The target is a Crp/Fnr family transcriptional regulator from Burkholderiales.

Target sequence: MNNTENHLIERLPKGVQNRFLARCELINLVPSTELSKRGTTLTHAYFPNTGCIALVIDIDIDIDSHASLEVGVVGRESMLGSELLLGVFKTPWRAVVQGAGTCWRIETRALRQAMTDIQALPALLQRHLMVRVHQQQALAAALVRIAH

Starting binder: SSSDEDEKKKILEEFKKKADSLVEKADSLSKKLEDAVNEGDEAKSWEILAERMEVIYELIDEIIDAFSKMLQ

Modelled complex:
């Protein structure tokens, strides 16, 4: 097994890590792969080991022009699928692989079961989500100032 | 044109009002989250995180809509 695992998963006790990873599939992150569309529900959560996933908003200006803005990056310190944990499904962004790498992927149902079965997992992911939500709020506030 | 400028001014004013309300709500929820964490109330902390993320996502949607209209 490669020692370049996702840093959230690495914060779990080692025996717990194996229990969680047994529910995951190791996949390759292939650049330009779209993992989710705006407003759709993810069927999996993603925990990158290497590489990265961009969160992108699209602004339609007219028939011939649009703009895209990267509003977040999910790498080895983070996870894609925070909304699955919170039951918040109406995402304003799409998720696209930006940097190639490997990633632990887990189905939505398996993740919810793991949150029930693996005692250390809820507290770890809650702490991560506190940081993520704070960062997303700060970004949204900055975008409001740019709109002015 | 003057009519076009008036329309964009109205769009911006409506956006500012909605965005300010959502920012204030997100800030209030951030404070409530700190309180729930300090009290050790994990169930409440999850609820506030969910509500806060919904507000933030709604704000981002409003920003996208405003940018689209203002740049036309």
């Amino acid at each position: 097994m490669n020692n370049t695992e996702n840093h959230l998963i690495e914060r779990l006790p080692k025996g717990v890590q194996n229990r969680f990873l047994a529910r995951c599939e190791l996949i390759n992150l292939v650049p330009s792969t779209e993992l989710s569309k705006r407003g759709t529900t993810l069927t999996h959560a993603y925990f990158p080991n290497t590489g990265c996933i961009a969160l992108v908003i699209d602004i339609d200006i007219d028939i011939d022009s649009h703009a895209s803005l990267e509003v977040g990056v999910v790498g080895r310190e983070s996870m894609l699928g925070s909304e699955l944990l919170l039951g918040v499904f109406k995402t304003p962004w799409r998720a696209v692989v930006q940097g190639a790498g490997t990633c632990w992927r887990i189905e939505t149902r398996a993740l919810r079961q793991a949150m029930t079965d693996i005692q250390a997992l809820p507290a770890l992911l809650q702490r991560h989500l506190m940081v993520r939500v704070h960062q997303q709020q700060a970004l949204a506030a900055a975008l409001v100032r740019i709109a002015h | 044109s003057s009519s076009d400028e008036d329309e964009k001014k109205k769009i911006l004013e409506e956006f500012k009002k909605k965005a300010d309300s959502l920012v204030e709500k997100a800030d209030s929820l951030s404070k409530k989250l700190e309180d729930a964490v300090n009290e050790g109330d994990e169930a409440k902390s999850w609820e506030i995180l969910a509500e806060r993320m919904e507000v933030i996502y709604e704000l981002i949607d409003e920003i996208i809509d405003a940018f689209s209209k203002m740049l036309q």

All complexes here are modeled, and all binding outcomes are predictions from those models, not measurements.

## Variant 1: Glu54Arg

Glu54, in the binder's second helix, touches target Val88. If the binder takes on Glu54Arg, its engagement will likely be preserved. Arginine keeps the contact, suggesting that charge matters little here. The starting design remains the reference, meaning the best so far.

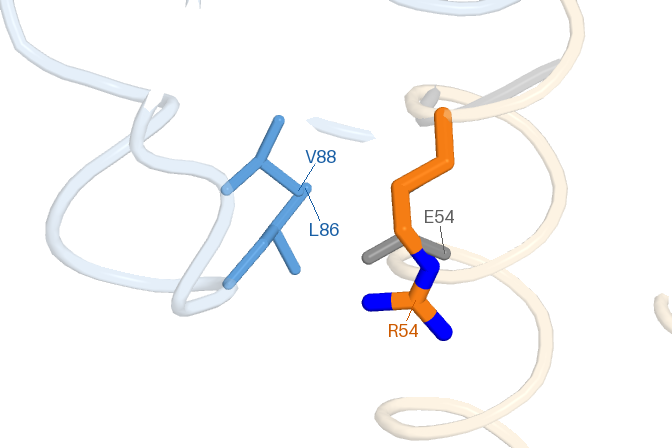
Glu54Arg beside target Leu86 and Val88, with the old side chain gray, the new one orange and target residues blue. Throughout, dashed lines are the polar contacts of just the one model drawn; the text goes by what most predictions agree on, which may be fewer bonds.

## Variant 2: Ser68Arg

Late in the second helix, binder Ser68 hydrogen-bonds to the backbone of target Asp60. With Ser68Arg, predicted binding goes down sharply. Arginine only grazes target Ile59 and Asp60, and binder Ile64 loses target Arg38. A short side chain probably reaches this strand's backbone more easily.

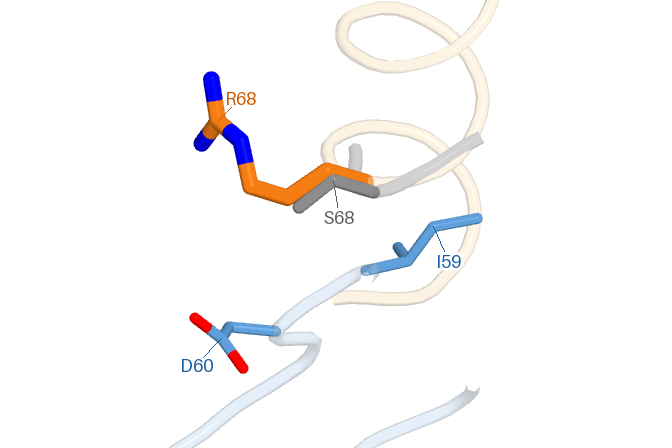
Ser68Arg with target Ile59 and Asp60.

## Variant 3: Leu49Phe

Binder Leu49, in the second helix, nestles among target Leu86, Leu129, Met130 and Val133. Leu49Phe is predicted to strongly disfavor binding. The model finds no reliable placement for the binder, perhaps because a rigid ring fits this hydrophobic site poorly.

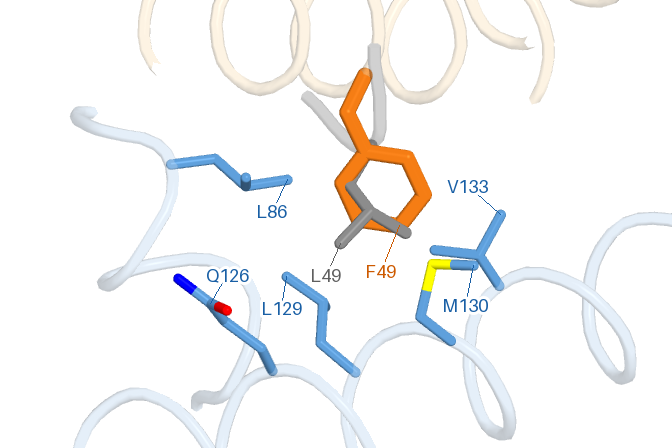
Leu49Phe among target Leu86, Gln126, Leu129, Met130 and Val133.

## Variant 4: Leu33Tyr and Ile56Val

Binder Leu33, in the first helix, brushes target Met130, while Ile56, in the second, touches target Val133, Gln136 and Gln137. If the binder takes on Leu33Tyr and Ile56Val, engagement will likely be enhanced.

Tyr33 lies against Met130 and hydrogen-bonds to target Gln126, and Val56 keeps both its glutamine contacts. Binder Ser45 also bonds to Gln126, while the backbone of binder Glu42 lets go. The reorganized polar contacts may help, but neither mutation is tested alone. This becomes the reference.

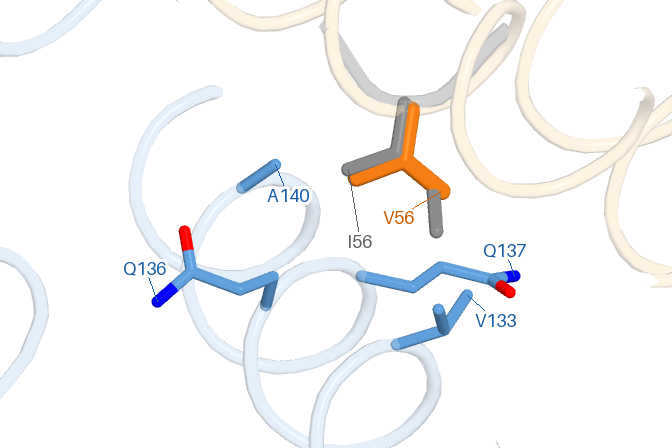
Ile56Val near target Val133, Gln136, Gln137 and Ala140.

## Variant 5: Asp27Met and Leu49Val

Binder Asp27, in the first helix, hydrogen-bonds to target Gln137, and Leu49 fills its hydrophobic site. With Asp27Met and Leu49Val, computed binding drops steeply. Met27 loses the bond, and Val49 touches target Leu86, Gln126 and Met130 but misses Leu129 and Val133. Either the lost bond or the underfilled site could be responsible.

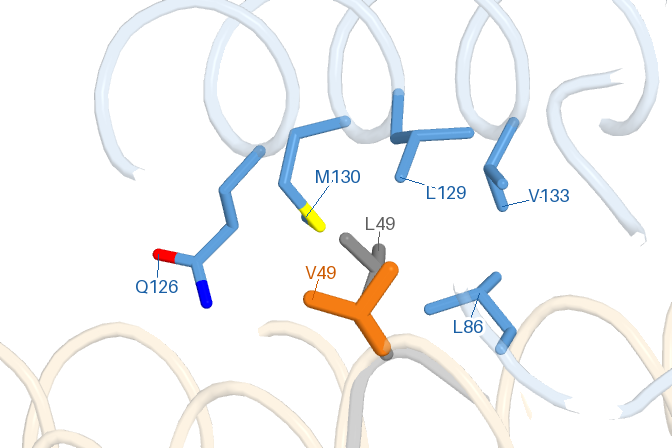
Leu49Val among target Leu86, Gln126, Leu129, Met130 and Val133.

## Variant 6: Ser3Tyr and Tyr57Phe

Binder Ser3, in the N-terminal loop, has no lasting target contact. Tyr57, in the second helix, hydrogen-bonds to target Glu83 and rests on the loop residues Val88, Thr91, Pro92 and Trp93. Together, Ser3Tyr and Tyr57Phe favor binding in the model.

Phe57 gives up Glu83 but keeps the loop, and binder Ile60 now reaches Trp93. Tyr3 makes no lasting contact either, so a better-seated ring at 57 is plausible, though unproven. Both mutations enter the reference.

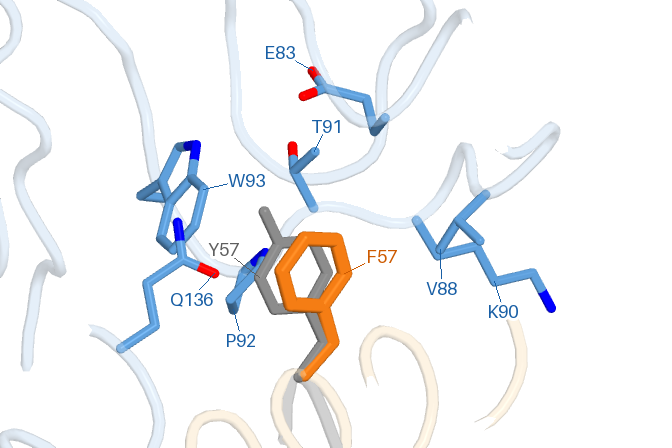
Tyr57Phe with target Glu83, Val88, Thr91, Pro92 and Trp93.

## Variant 7: Phe57Met and Ser68Leu

Binder Phe57 covers that loop, and Ser68 bonds to the target's Asp60 backbone. With Phe57Met and Ser68Leu, engagement will likely be severely impaired. Met57 loses target Val88, and Leu68 touches target Ile59 but has no hydroxyl for the bond. That echoes Ser68Arg, although losing the ring may also cost something.

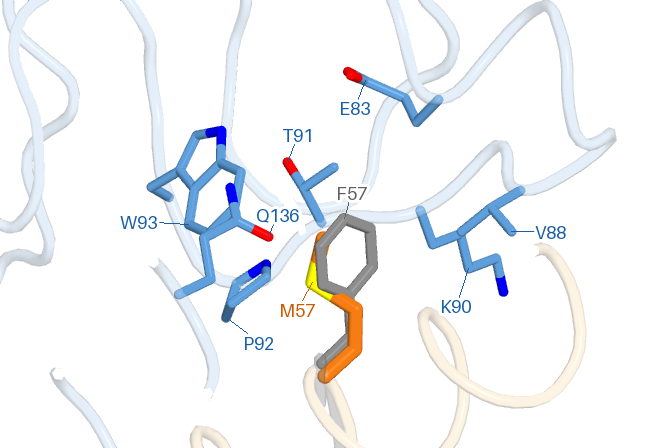
Phe57Met near target Val88, Thr91, Pro92 and Trp93.

## Variant 8: Ala26Asn

Binder Ala26, in the first helix, sits against target Gln137. With Ala26Asn, predicted binding falls a long way. Asn26 hydrogen-bonds to Gln137, but binder Asp27 stops doing so, Tyr33 loses its bond to target Gln126, and Ala19 leaves target Val144. The larger side chain probably displaces the helix, costing more than its new bond supplies.

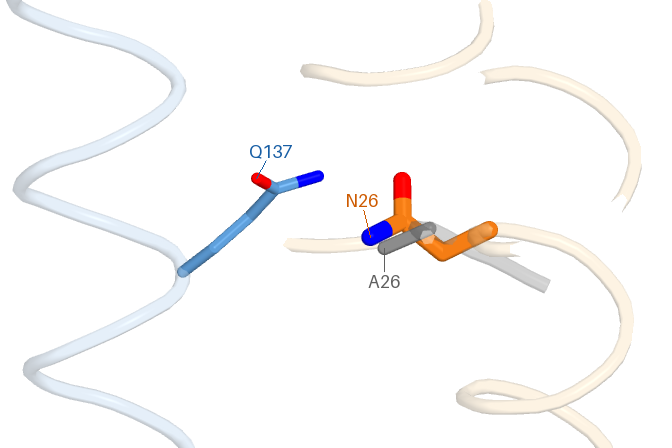
Ala26Asn beside target Gln137.

## Variant 9: Leu49Phe and Phe57Leu

Binder Leu49 occupies the site around target Leu86 and Leu129, and Phe57 lies on the target's Val88 to Trp93 loop. Leu49Phe with Phe57Leu is expected to heavily disfavor binding. Again no dependable binding arrangement emerges. Leu49Phe did that alone, so we learn little about Leu57.

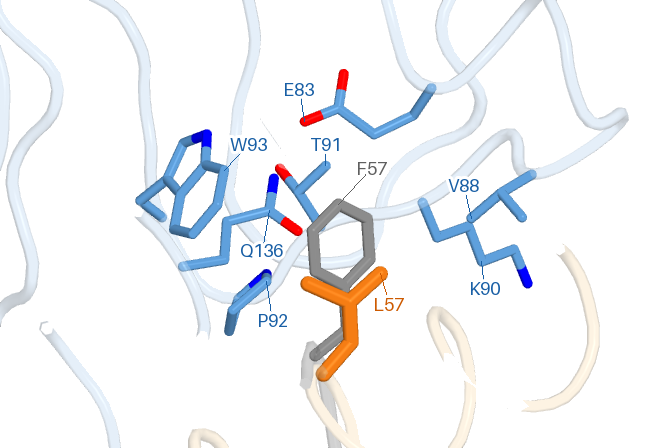
Phe57Leu near target Val88, Thr91, Pro92 and Trp93.

## Variant 10: Phe67Leu and Leu71Met

Near the end of the binder's second helix, Phe67 touches target Ile59, Leu143 and Ala147, and Leu71 touches target Ile61. If the binder takes on Phe67Leu and Leu71Met, engagement will likely be impaired. Met71 keeps Ile61, but Leu67 retains only Ile59. Leucine may be too short to bridge the target's strand and helix, though the pair's effects cannot be separated.

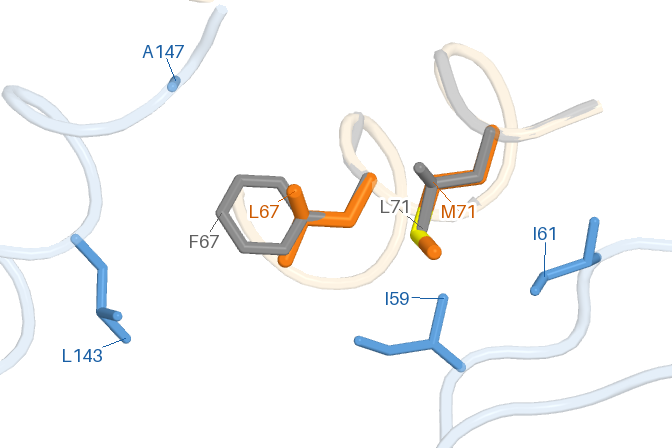
Phe67Leu and Leu71Met with target Ile59, Ile61, Leu143 and Ala147.

## Variant 11: Ile60Trp

Binder Ile60, midway along the second helix, touches target Pro92 and Trp93. With Ile60Trp, predicted binding goes up.

Tryptophan keeps those contacts, extends to target Ile57, Val71, Leu139, Ala140 and Leu143, and hydrogen-bonds to the backbone of target Gln136. Binder Phe57 also gains target Lys90. The indole apparently fills a hydrophobic pocket that isoleucine left largely empty, with a partner available for its NH. This is the new reference.

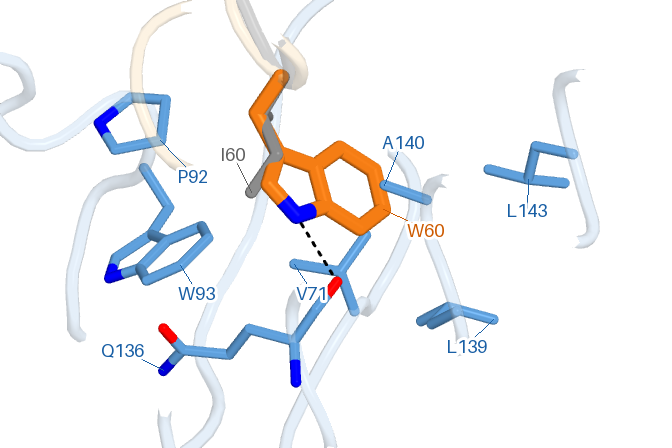
Ile60Trp among target Val71, Pro92, Trp93, Gln136, Leu139, Ala140 and Leu143.

## Variant 12: Lys16Leu

Binder Lys16, in the first helix, touches target His148. Lys16Leu has a neutral influence on modeled binding. Leucine adds target Ala147, binder Asp20 bonds to His148, and binder Val23 meets target Ala141. The contacts do not explain why these additions bring no benefit, and Lys16 stays.

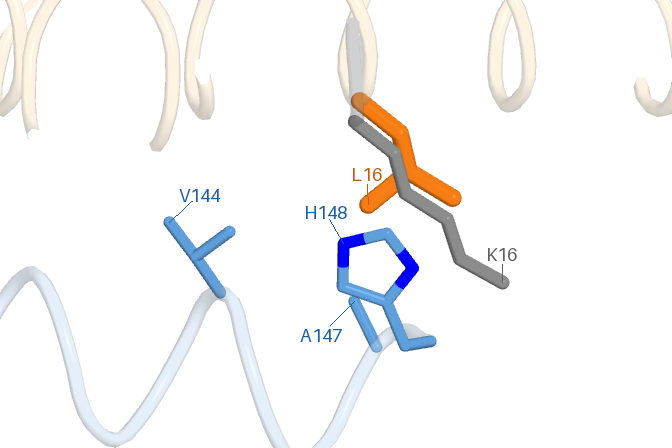
Lys16Leu near target Val144, Ala147 and His148.

## Variant 13: Asp4Thr and Met53Gln

Binder Asp4, in the N-terminal loop, has no stable target contact, while Met53, in the second helix, touches target Glu83, Leu86, Val88 and Val133. With Asp4Thr and Met53Gln, engagement will likely be preserved. Thr4 remains uninvolved, and Gln53 trades Glu83 for a hydrogen bond to target Gln136. That bond may just offset the cost of burying an amide. Neither mutation is kept.

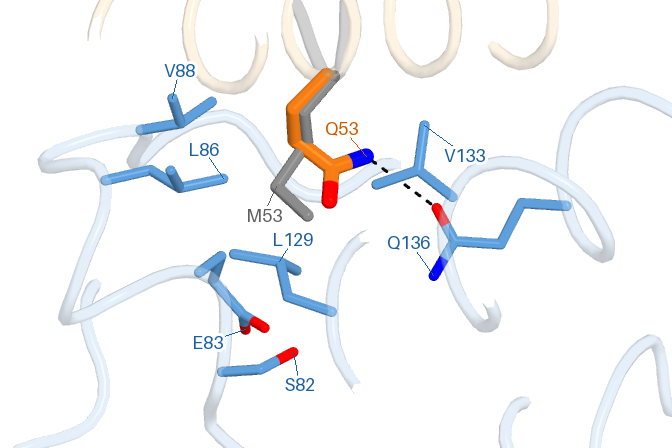
Met53Gln with target Glu83, Leu86, Val88, Val133 and Gln136.

## Variant 14: Met53Gln and Asp61Tyr

Binder Met53 has the contacts just described, and Asp61, on the same helix, forms a salt bridge with target Arg38. With Met53Gln and Asp61Tyr, predicted binding stays put. Gln53 behaves as before. Tyr61 lies against target Arg38, Lys90, Thr91 and Pro92, and hydrogen-bonds to the Lys90 and Thr91 backbones, plausibly compensating for the salt bridge. The reference is unchanged.

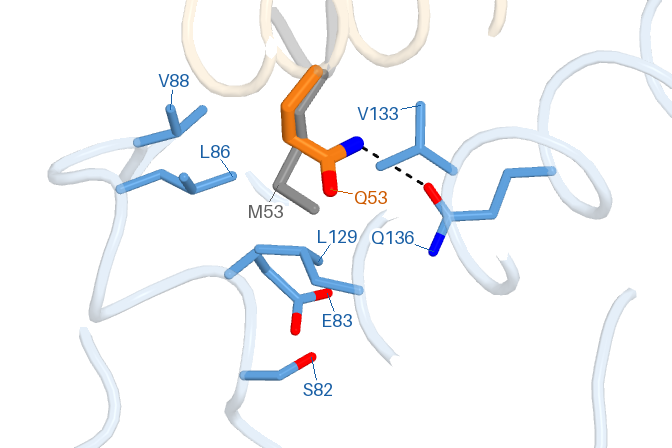
Met53Gln near target Leu86, Val88, Val133 and Gln136.

## Variant 15: Leu49Tyr

In the current reference, binder Leu49 touches target Leu86, Leu129 and Met130. Leu49Tyr is predicted to strongly disfavor binding. Tyrosine adds target Val133 and a hydrogen bond to the Leu129 backbone, while binder Phe57 loses target Lys90. The contacts alone do not explain so large a drop, but the phenylalanine and valine results also suggest a site suited to leucine's shape.

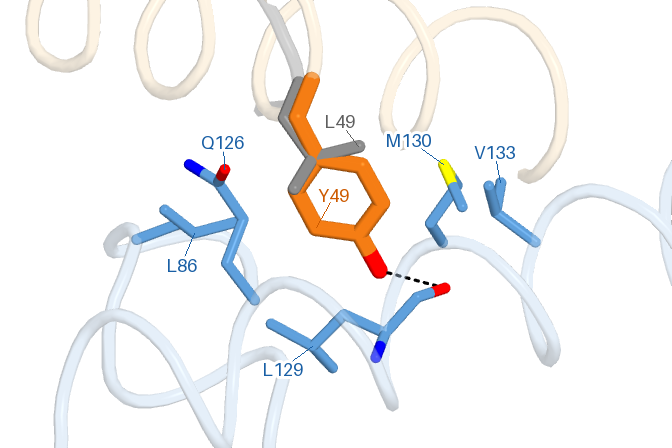
Leu49Tyr among target Leu86, Gln126, Leu129, Met130 and Val133.

## Variant 16: Val23Leu and Tyr33Leu

In the binder's first helix, Val23 skims target Gln137 and Ala141, while Tyr33 touches target Met130 and bonds to Gln126. If the binder takes on Val23Leu and Tyr33Leu, engagement will likely be preserved. Leu23 settles against target Ala141 and Val144, and Leu33 keeps Met130, but the Gln126 bonds from binder positions 33 and 45 disappear. Added packing may balance that loss, or Tyr33 may contribute little. Neither mutation is kept.

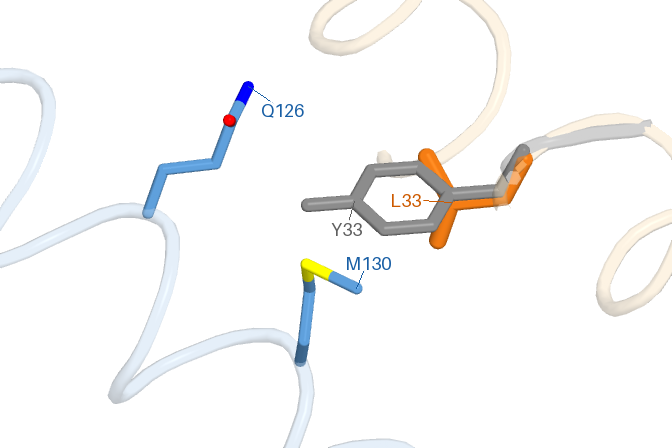
Tyr33Leu with target Gln126 and Met130.

## The final design

The best design overall is variant 11, carrying Ser3Tyr, Leu33Tyr, Ile56Val, Tyr57Phe and Ile60Trp. It is predicted to bind far better than the start, and its interface is modeled with confidence.

Final binder: SSYDEDEKKKILEEFKKKADSLVEKADSLSKKYEDAVNEGDEAKSWEILAERMEVVFELWDEIIDAFSKMLQ

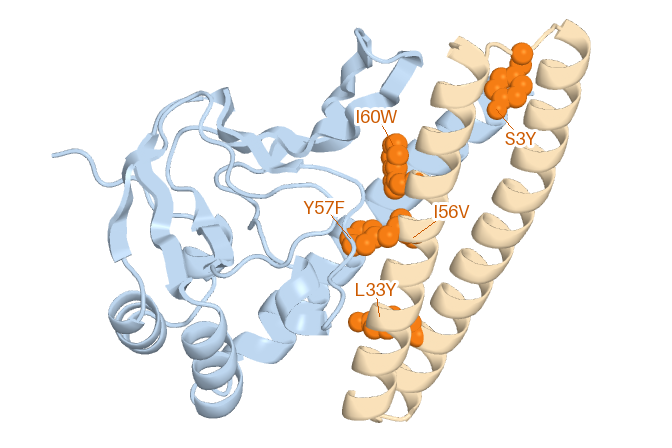
The final complex, with the target pale blue, the binder pale orange and side chains that differ from the start as orange spheres.

## What this target wants

The predictions favor a mostly hydrophobic face on the binder's second helix, sized to each site. That means tryptophan at 60 for the pocket between target Trp93 and Leu143, and leucine at 49 against target Leu86, Leu129 and Met130. Phenylalanine at 57 over the target's Pro92 loop and at 67 beside target Ile59 also looks preferable, though that evidence comes from paired mutations. Binder Trp46 and Ile63 extend this face but are never varied.

Around it, the models favor a small binder Ala26 against target Gln137, with Asp27 bonding to that glutamine, and Ser68 bonding to the target's Asp60 backbone. Binder positions 16, 53, 54 and 61 tolerate the changes tried.

The predictions argue against aromatic rings at 49, long side chains at 68 and added bulk at 26. As Asn26 and Tyr49 show, a new hydrogen bond can accompany much weaker predicted binding, so check the fit and the neighboring contacts too.